# Nanobody variants against the flagellar protein FlgN

The target is the flagellar protein FlgN from Psychromonas.

Target sequence: MLALQLQQQLKNLNELQASLEEEKRCLTEKDFSAFNDILFNKQKLLQNIANTDKQISTEKNLTIISKDDQLSQAKESLENQLRDCQKLNAINGRLVELNMKSNKHLMQLMTQATGKNSVTYNQKGLLKGGQLLGKNIQA

Starting nanobody, numbered sequentially along the chain: EVQLVESGGGLVQPGRSLTLSCAASGFTIRIGIMGWYRQAPGKQRELVAAIDKNVTLYADSVKGRFTISRDNAKNSIYLQMNSLRPEDTALYYCAAILATFRGTEYWGQGTQVTVSS

This is the structural model for those sequences.
Amino acid sequence: MLALQLQQQLKNLNELQASLEEEKRCLTEKDFSAFNDILFNKQKLLQNIANTDKQISTEKNLTIISKDDQLSQAKESLENQLRDCQKLNAINGRLVELNMKSNKHLMQLMTQATGKNSVTYNQKGLLKGGQLLGKNIQA
Amino acid sequence: EVQLVESGGGLVQPGRSLTLSCAASGFTIRIGIMGWYRQAPGKQRELVAAIDKNVTLYADSVKGRFTISRDNAKNSIYLQMNSLRPEDTALYYCAAILATFRGTEYWGQGTQVTVSS
């Protein structure tokens, strides 16, 4: 059901935004005790977002959304929230760069995170493949 | 000690209206999404309506007949159900999803709605 899939994506993006805000707090307060867990959960959230987007972004579903005011409003809200997440992720990437040479623990965490579970800090890497809701969401 | 308490269910004739209420208490973290779900005997639980900030979503089967609303001051949601039909008969659940990265979900115990002649 399309409404349920849109609700799931709203949930996913709310979780991603909360994850990114917690990431920012850890970087600014230099509290890295849960940082590995945050990066791991962020990676899972990005995969969930991509999977849910596949379910929503069929030609049939996008046509249905375009003809329904409430669904179009939900799509716009998702797109706005994604843009906010991309901006926050870019800020966090800069915070990592600024702190990396002075924080051995963060360097070790980021070295581990570049392996099988790596997370990117650019807007293009947030959704891997660069498409959400049938639009190419690359800068 | 987080609780969601539904009320307003009952037995009504087809074509009539009901208003369901759900009061949330004990939450110390901001709630993001709230919604109504229903489950008829022998069927899977299905979304009825959800609300997140200024976005509302409805199942196709209830669009135009049901309206979800939220009162943030009372931490409550409501479901106005108009033009009720026998197929709307179900146990109606309130759900709340926290605005955290773990997205914890809480569910009420349900309130029964029966639409019958």

The structures and the effects on binding are all computed, not measured, and may be mistaken.

1. F101P replaces a CDR3 phenylalanine that rests against the target's Ala18, Ser19 and Glu22. What the mutation does to predicted binding is strengthen it, and this design becomes the template. Proline keeps the contacts with Ala18 and Ser19 and gives up Glu22, which suggests that a compact residue suits this stretch of helix better than an aromatic ring.

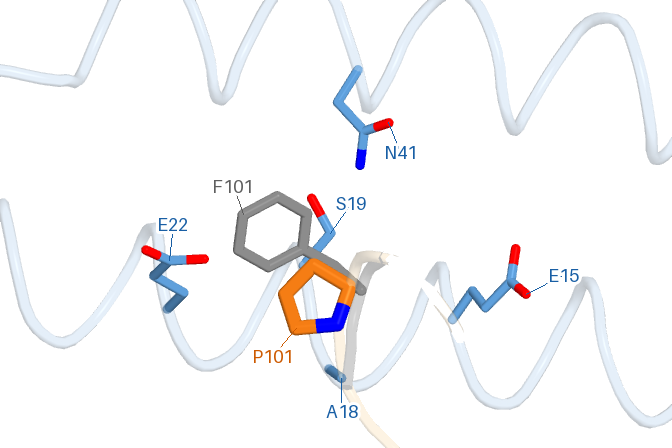
F101P, with the old side chain in gray, the new one in orange, and target residues Glu15, Ala18, Ser19, Glu22 and Asn41 in blue. Dashes in these pictures mark polar contacts in a single prediction; only those that persist from model to model count as bonds in the text.

2. T100L changes the neighboring threonine, which only grazes the target's Glu15 and Ala18. The variant's modelled binding is far weaker than that of the template, so threonine stays. No reliable bound arrangement emerges, and we can only suppose that the loop needs something smaller or more polar here.

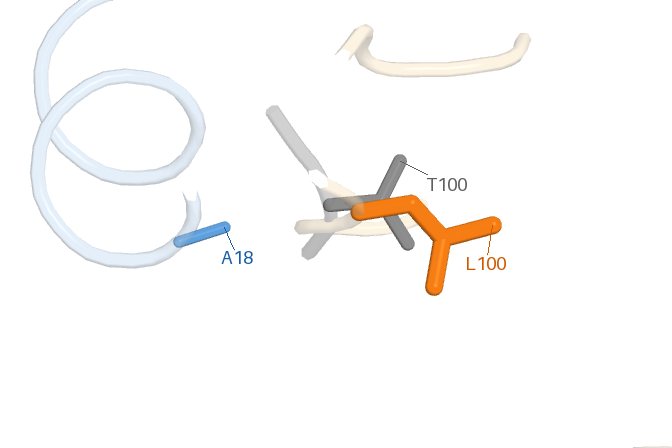
T100L beside the target's Ala18.

3. G103S adds a side chain to a CDR3 glycine that has only marginal contact with the target's Lys11 and Glu15. The variant is predicted to bind more strongly than the template and takes its place. Ser103 lies against Glu15 and makes both backbone and side-chain hydrogen bonds with it, while the binder's Arg102 now meets the target's Asn41. A small hydroxyl is a good partner for a carboxylate and probably helps anchor the loop.

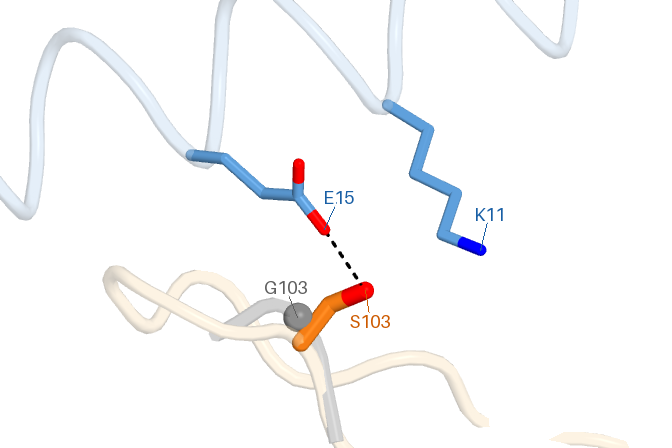
G103S with the target's Lys11 and Glu15.

4. I33E puts an acid in CDR1, where isoleucine sits against the target's Leu10 and Lys11. The mutation is expected to leave the nanobody binding far less tightly, and it is dropped. The model cannot place this variant with confidence. Even with a lysine nearby, burying a carboxylate against leucine is likely to be costly.

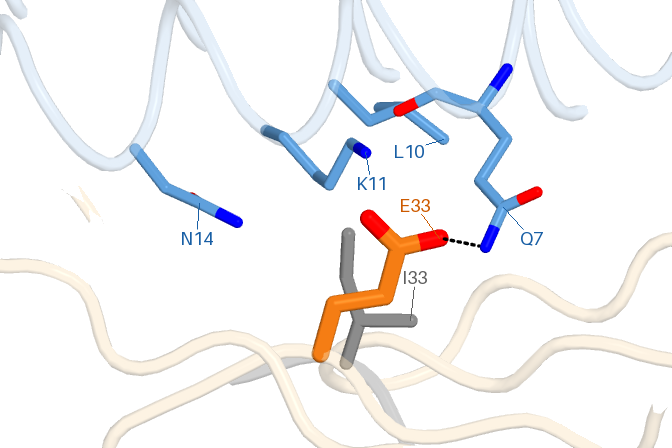
I33E among the target's Gln7, Leu10, Lys11 and Asn14.

5. Y58F removes the hydroxyl from a CDR2 tyrosine that brushes the target's Ala3 and Gln70. With Y58F in place, the target is predicted to be engaged about as well as by the template, which is retained. The phenylalanine ring leans on Gln70, so the hydroxyl seems to contribute little.

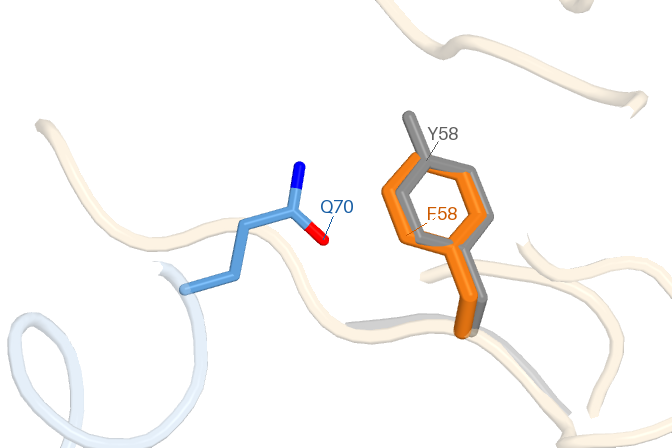
Y58F next to the target's Gln70.

6. R30S shortens a CDR1 arginine that just reaches the target's Asn14. What this does to computed binding is weaken it, so arginine is kept. Serine makes no lasting contact with the target. Elsewhere the binder's Asp52 leaves the target's Leu10, and its Ser103 picks up Lys11 but loses the backbone hydrogen bond to Glu15. Arginine may therefore help set how the nanobody sits, despite touching so little.

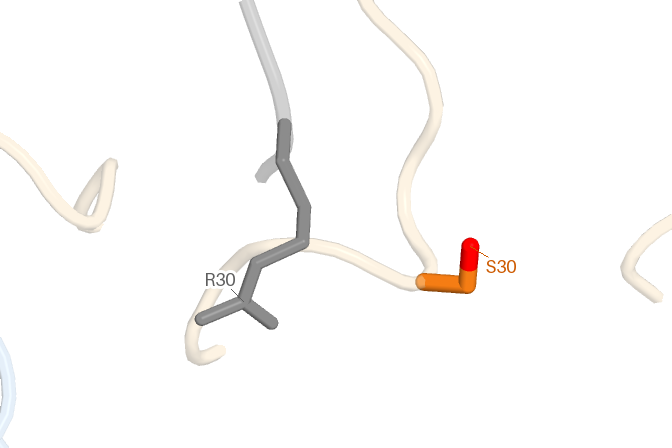
R30S, with the previous binder superimposed on the new pose and no target residue near enough to draw.

7. A99L enlarges a CDR3 alanine in light contact with the target's Asn14 and Ala18. Predicted binding is far weaker than that of the template, and alanine remains. Leucine does press against Asn14, and the binder's Ser103 gains contact with the target's Lys11, but its Asp52 comes away from Leu10. The added bulk plausibly nudges the binder out of position.

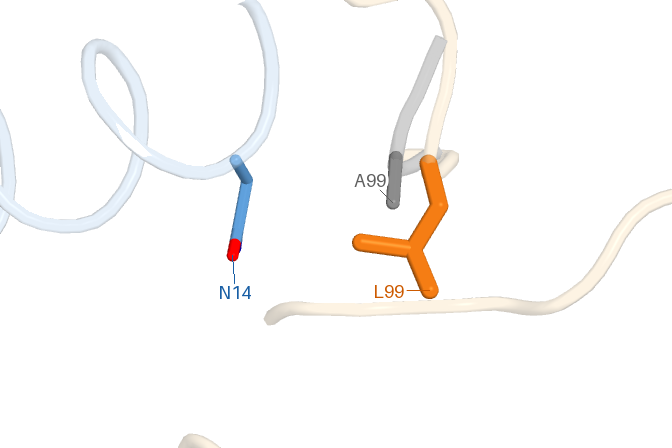
A99L beside the target's Asn14.

8. S103T adds a methyl group to the serine that lies against the target's Glu15 and hydrogen-bonds to it. In the model, the variant binds far less strongly than the template, and it is set aside. There is no trustworthy complex to inspect. Since threonine retains a hydroxyl, the likely difficulty is its branch, which could crowd the site or alter the loop's backbone.

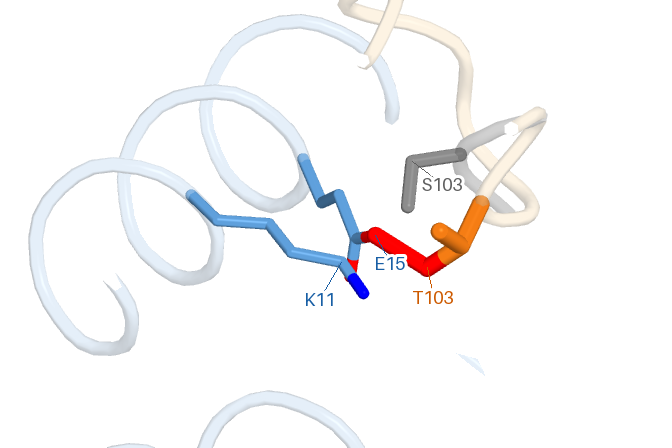
S103T with the target's Lys11 and Glu15.

9. G32N replaces a CDR1 glycine that skims the target's Asn14. The prediction is that it leaves the binder holding the target far less tightly, so glycine stays. Asparagine contacts Asn14 and the binder's Ser103 reaches the target's Lys11. However, the binder loses the contacts of its Asp52 with Leu10 and its Arg102 with Asn41, along with the backbone hydrogen bond between its Ser103 and Glu15. This position may need glycine's small size or its backbone freedom.

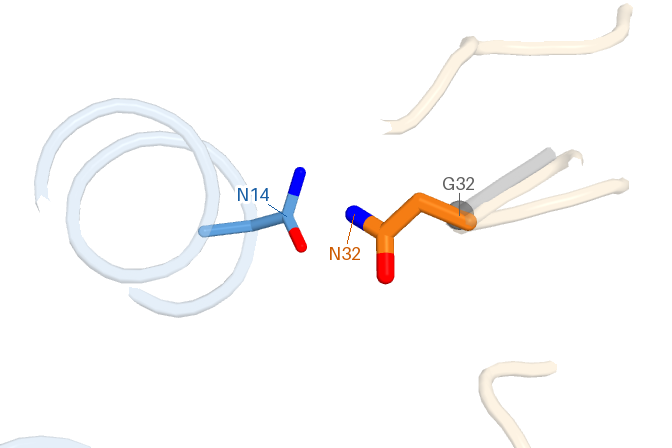
G32N near the target's Asn14.

10. I97L swaps a CDR3 isoleucine, which lies along the target's Lys11, for its isomer. With leucine in place, modelled engagement of the target is worse than with the template, and the mutation is not kept. Leucine still touches Lys11, but the binder's Glu105 loses its salt bridge to that lysine, and its Asp52 loses Leu10. Isoleucine's shape may help hold the lysine where the glutamate can reach it.

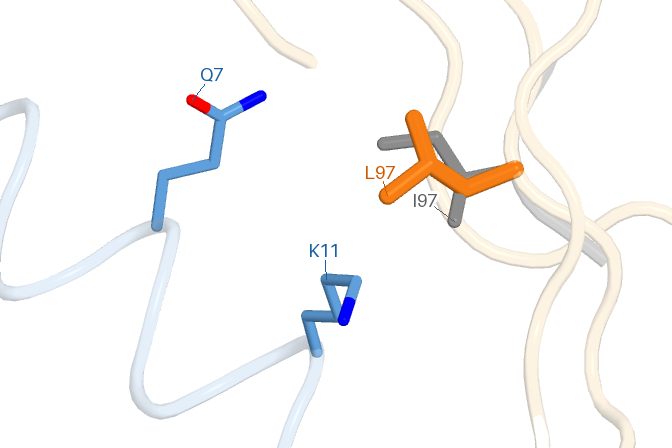
I97L with the target's Gln7 and Lys11.

11. L57M changes a CDR2 leucine nestled against the target's Leu6 and Gln7. What it does to predicted binding is weaken it greatly, so leucine is retained. The variant finds no dependable position on the target. Both residues are hydrophobic, which suggests that leucine's branched shape fits where a longer, more flexible chain does not.

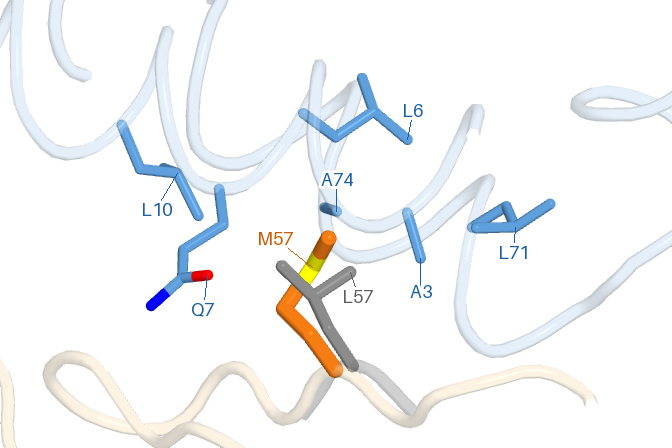
L57M among the target's Ala3, Leu6, Gln7, Leu10, Leu71 and Ala74.

12. P101S replaces the proline that covers the target's Ala18 and Ser19. Computed binding is on par with that of the template, which keeps proline. Serine holds the same contacts and adds a hydrogen bond to the target's Glu22, while the binder's Leu47 loses touch with the target's Gln7. Because serine does about as well, the gain in design 1 probably owes more to shedding phenylalanine's bulk than to proline's rigidity.

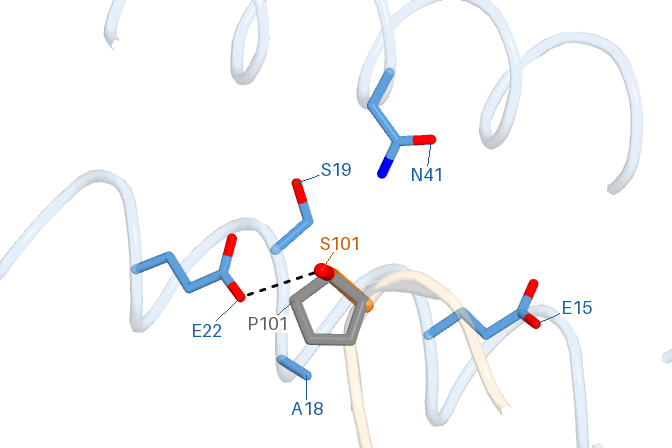
P101S with the target's Glu15, Ala18, Ser19, Glu22 and Asn41.

13. I29S changes a CDR1 isoleucine that has no persistent contact with the target. The variant is predicted to bind more strongly than the template and is carried forward. Serine makes no persistent contact either, so the contacts do not explain the gain. An indirect effect on the shape of CDR1 is one possibility.

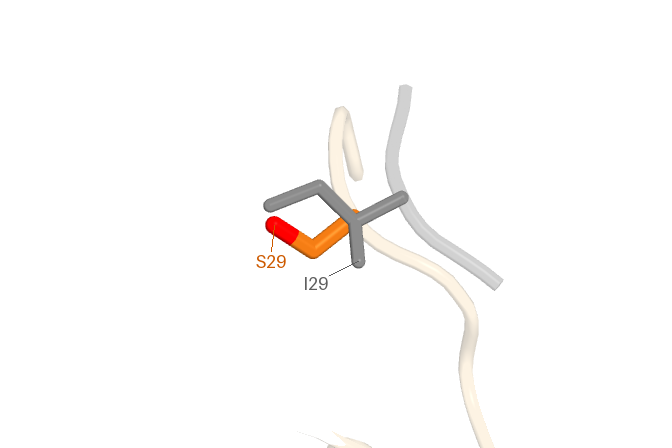
I29S, with no target residue close enough to be shown.

14. S103N substitutes an amide for the hydroxyl that bonds to the target's Glu15. This is expected to leave the nanobody binding far less tightly, and serine stays. Asparagine touches the target's Lys11 and Glu15 but makes none of serine's hydrogen bonds. The binder's Asp52 also leaves Leu10, and the target's Asn41 loses its backbone hydrogen bond with Pro101 and its contact with Arg102. Taken with threonine, this suggests a site with little room for anything beyond serine.

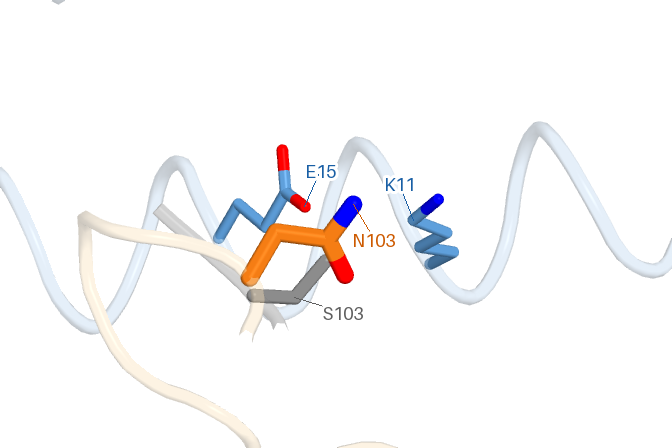
S103N beside the target's Lys11 and Glu15.

15. I33W puts a large aromatic ring where isoleucine meets the target's Gln7, Leu10 and Lys11. With tryptophan in place, the target is predicted to be engaged far worse than by the template, which is unchanged. The ring touches the same residues, but the binder's Asp52 parts from Leu10, and its Pro101 and Arg102 lose their holds on the target's Asn41. Tryptophan probably acts as a wedge. Given the glutamate result, size and nonpolar character both seem to matter here.

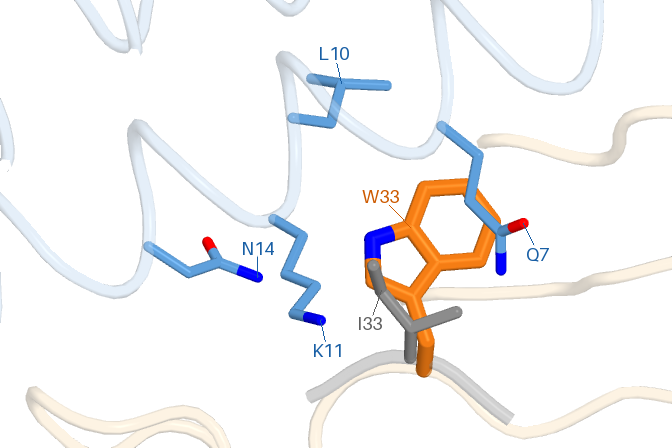
I33W among the target's Gln7, Leu10, Lys11 and Asn14.

16. A99E introduces an acid at the alanine that, in the current template, sits against the target's Asn14. Its effect on modelled binding is to weaken it sharply, and alanine is kept. No convincing docked structure results. Leucine and glutamate both fare badly despite their different chemistry, so lack of space is the simplest reading.

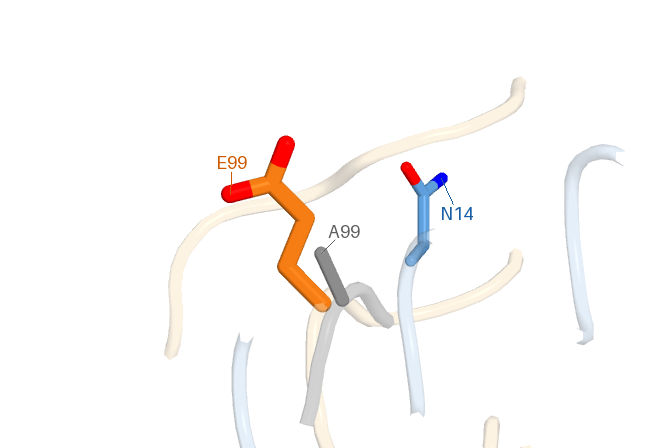
A99E near the target's Asn14, with the variant superimposed on the earlier design's pose.

17. I97E places a glutamate where isoleucine runs alongside the target's Lys11. The variant's predicted binding is weaker than that of the template, so isoleucine stays. Glutamate still touches Lys11 but also comes close to the like charge of the target's Glu15. The binder's Ser103 loses its backbone hydrogen bond there and its Asp52 leaves Leu10, although its Pro101 reaches Glu22. Repulsion probably contributes, though the leucine variant suggests that losing isoleucine's shape is a cost in itself.

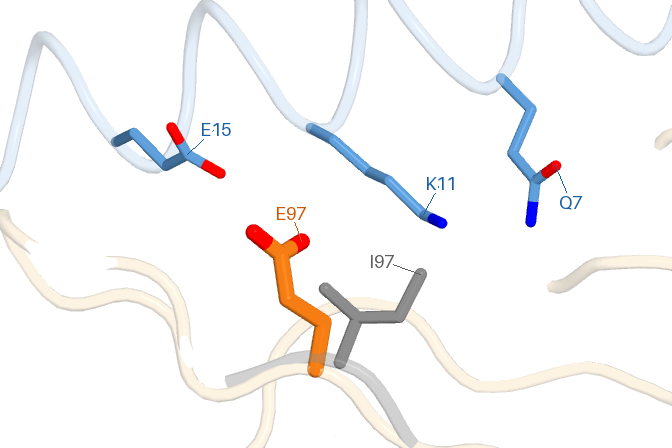
I97E with the target's Gln7, Lys11 and Glu15.

The best of the series is design 13, which carries I29S, F101P and G103S. It is predicted to bind far better than the starting nanobody, and its interface is modelled with confidence.

Final sequence: EVQLVESGGGLVQPGRSLTLSCAASGFTSRIGIMGWYRQAPGKQRELVAAIDKNVTLYADSVKGRFTISRDNAKNSIYLQMNSLRPEDTALYYCAAILATPRSTEYWGQGTQVTVSS

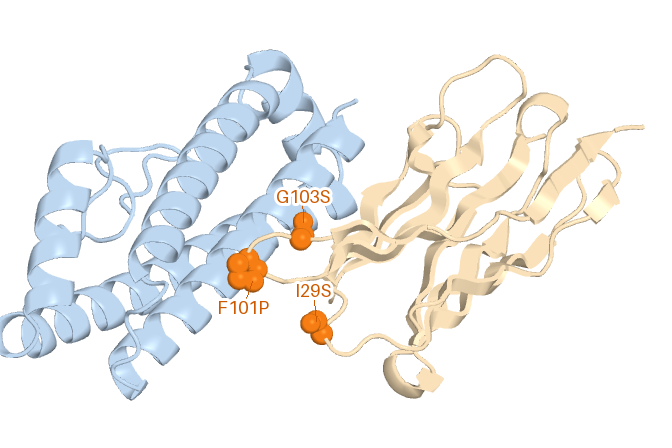
The final complex, with the target in pale blue, the binder in pale orange and the side chains that differ from the start as orange spheres.

The predictions favor a binder that fits closely along the target's helical face from Ala3 to Ser19. At the center they prefer medium-sized, branched hydrophobic side chains on the binder: Ile33 against the target's Gln7, Leu10 and Lys11, Leu57 against Leu6 and Gln7, and Ile97 along Lys11. Polar contacts surround these, with the binder's Ser103 bonding to Glu15, its Glu105 to Lys11 and its Asp52 to Asn14. The binder's Tyr37, Asn54 and Lys63 also pair with the target's Gln7, Gln73 and Asp68, respectively, although no mutation tests them.

Elsewhere in the binder's loops the predictions mostly favor small residues: Gly32, Ala99, Thr100, proline or serine at 101, and serine at 29, away from the interface. Arginine is preferred to serine at 30, and either tyrosine or phenylalanine serves at 58. They disfavor extra bulk at 32, 33, 99 and 100, threonine or asparagine at 103, glutamate at 33, 97 or 99, and even conservative swaps at 57 and 97. A new local contact is a poor guide by itself, because every weaker-scoring variant with an interpretable structure also loses the contact between the binder's Asp52 and the target's Leu10. The favored side chains are those that fit their own site while leaving the rest of the interface seated.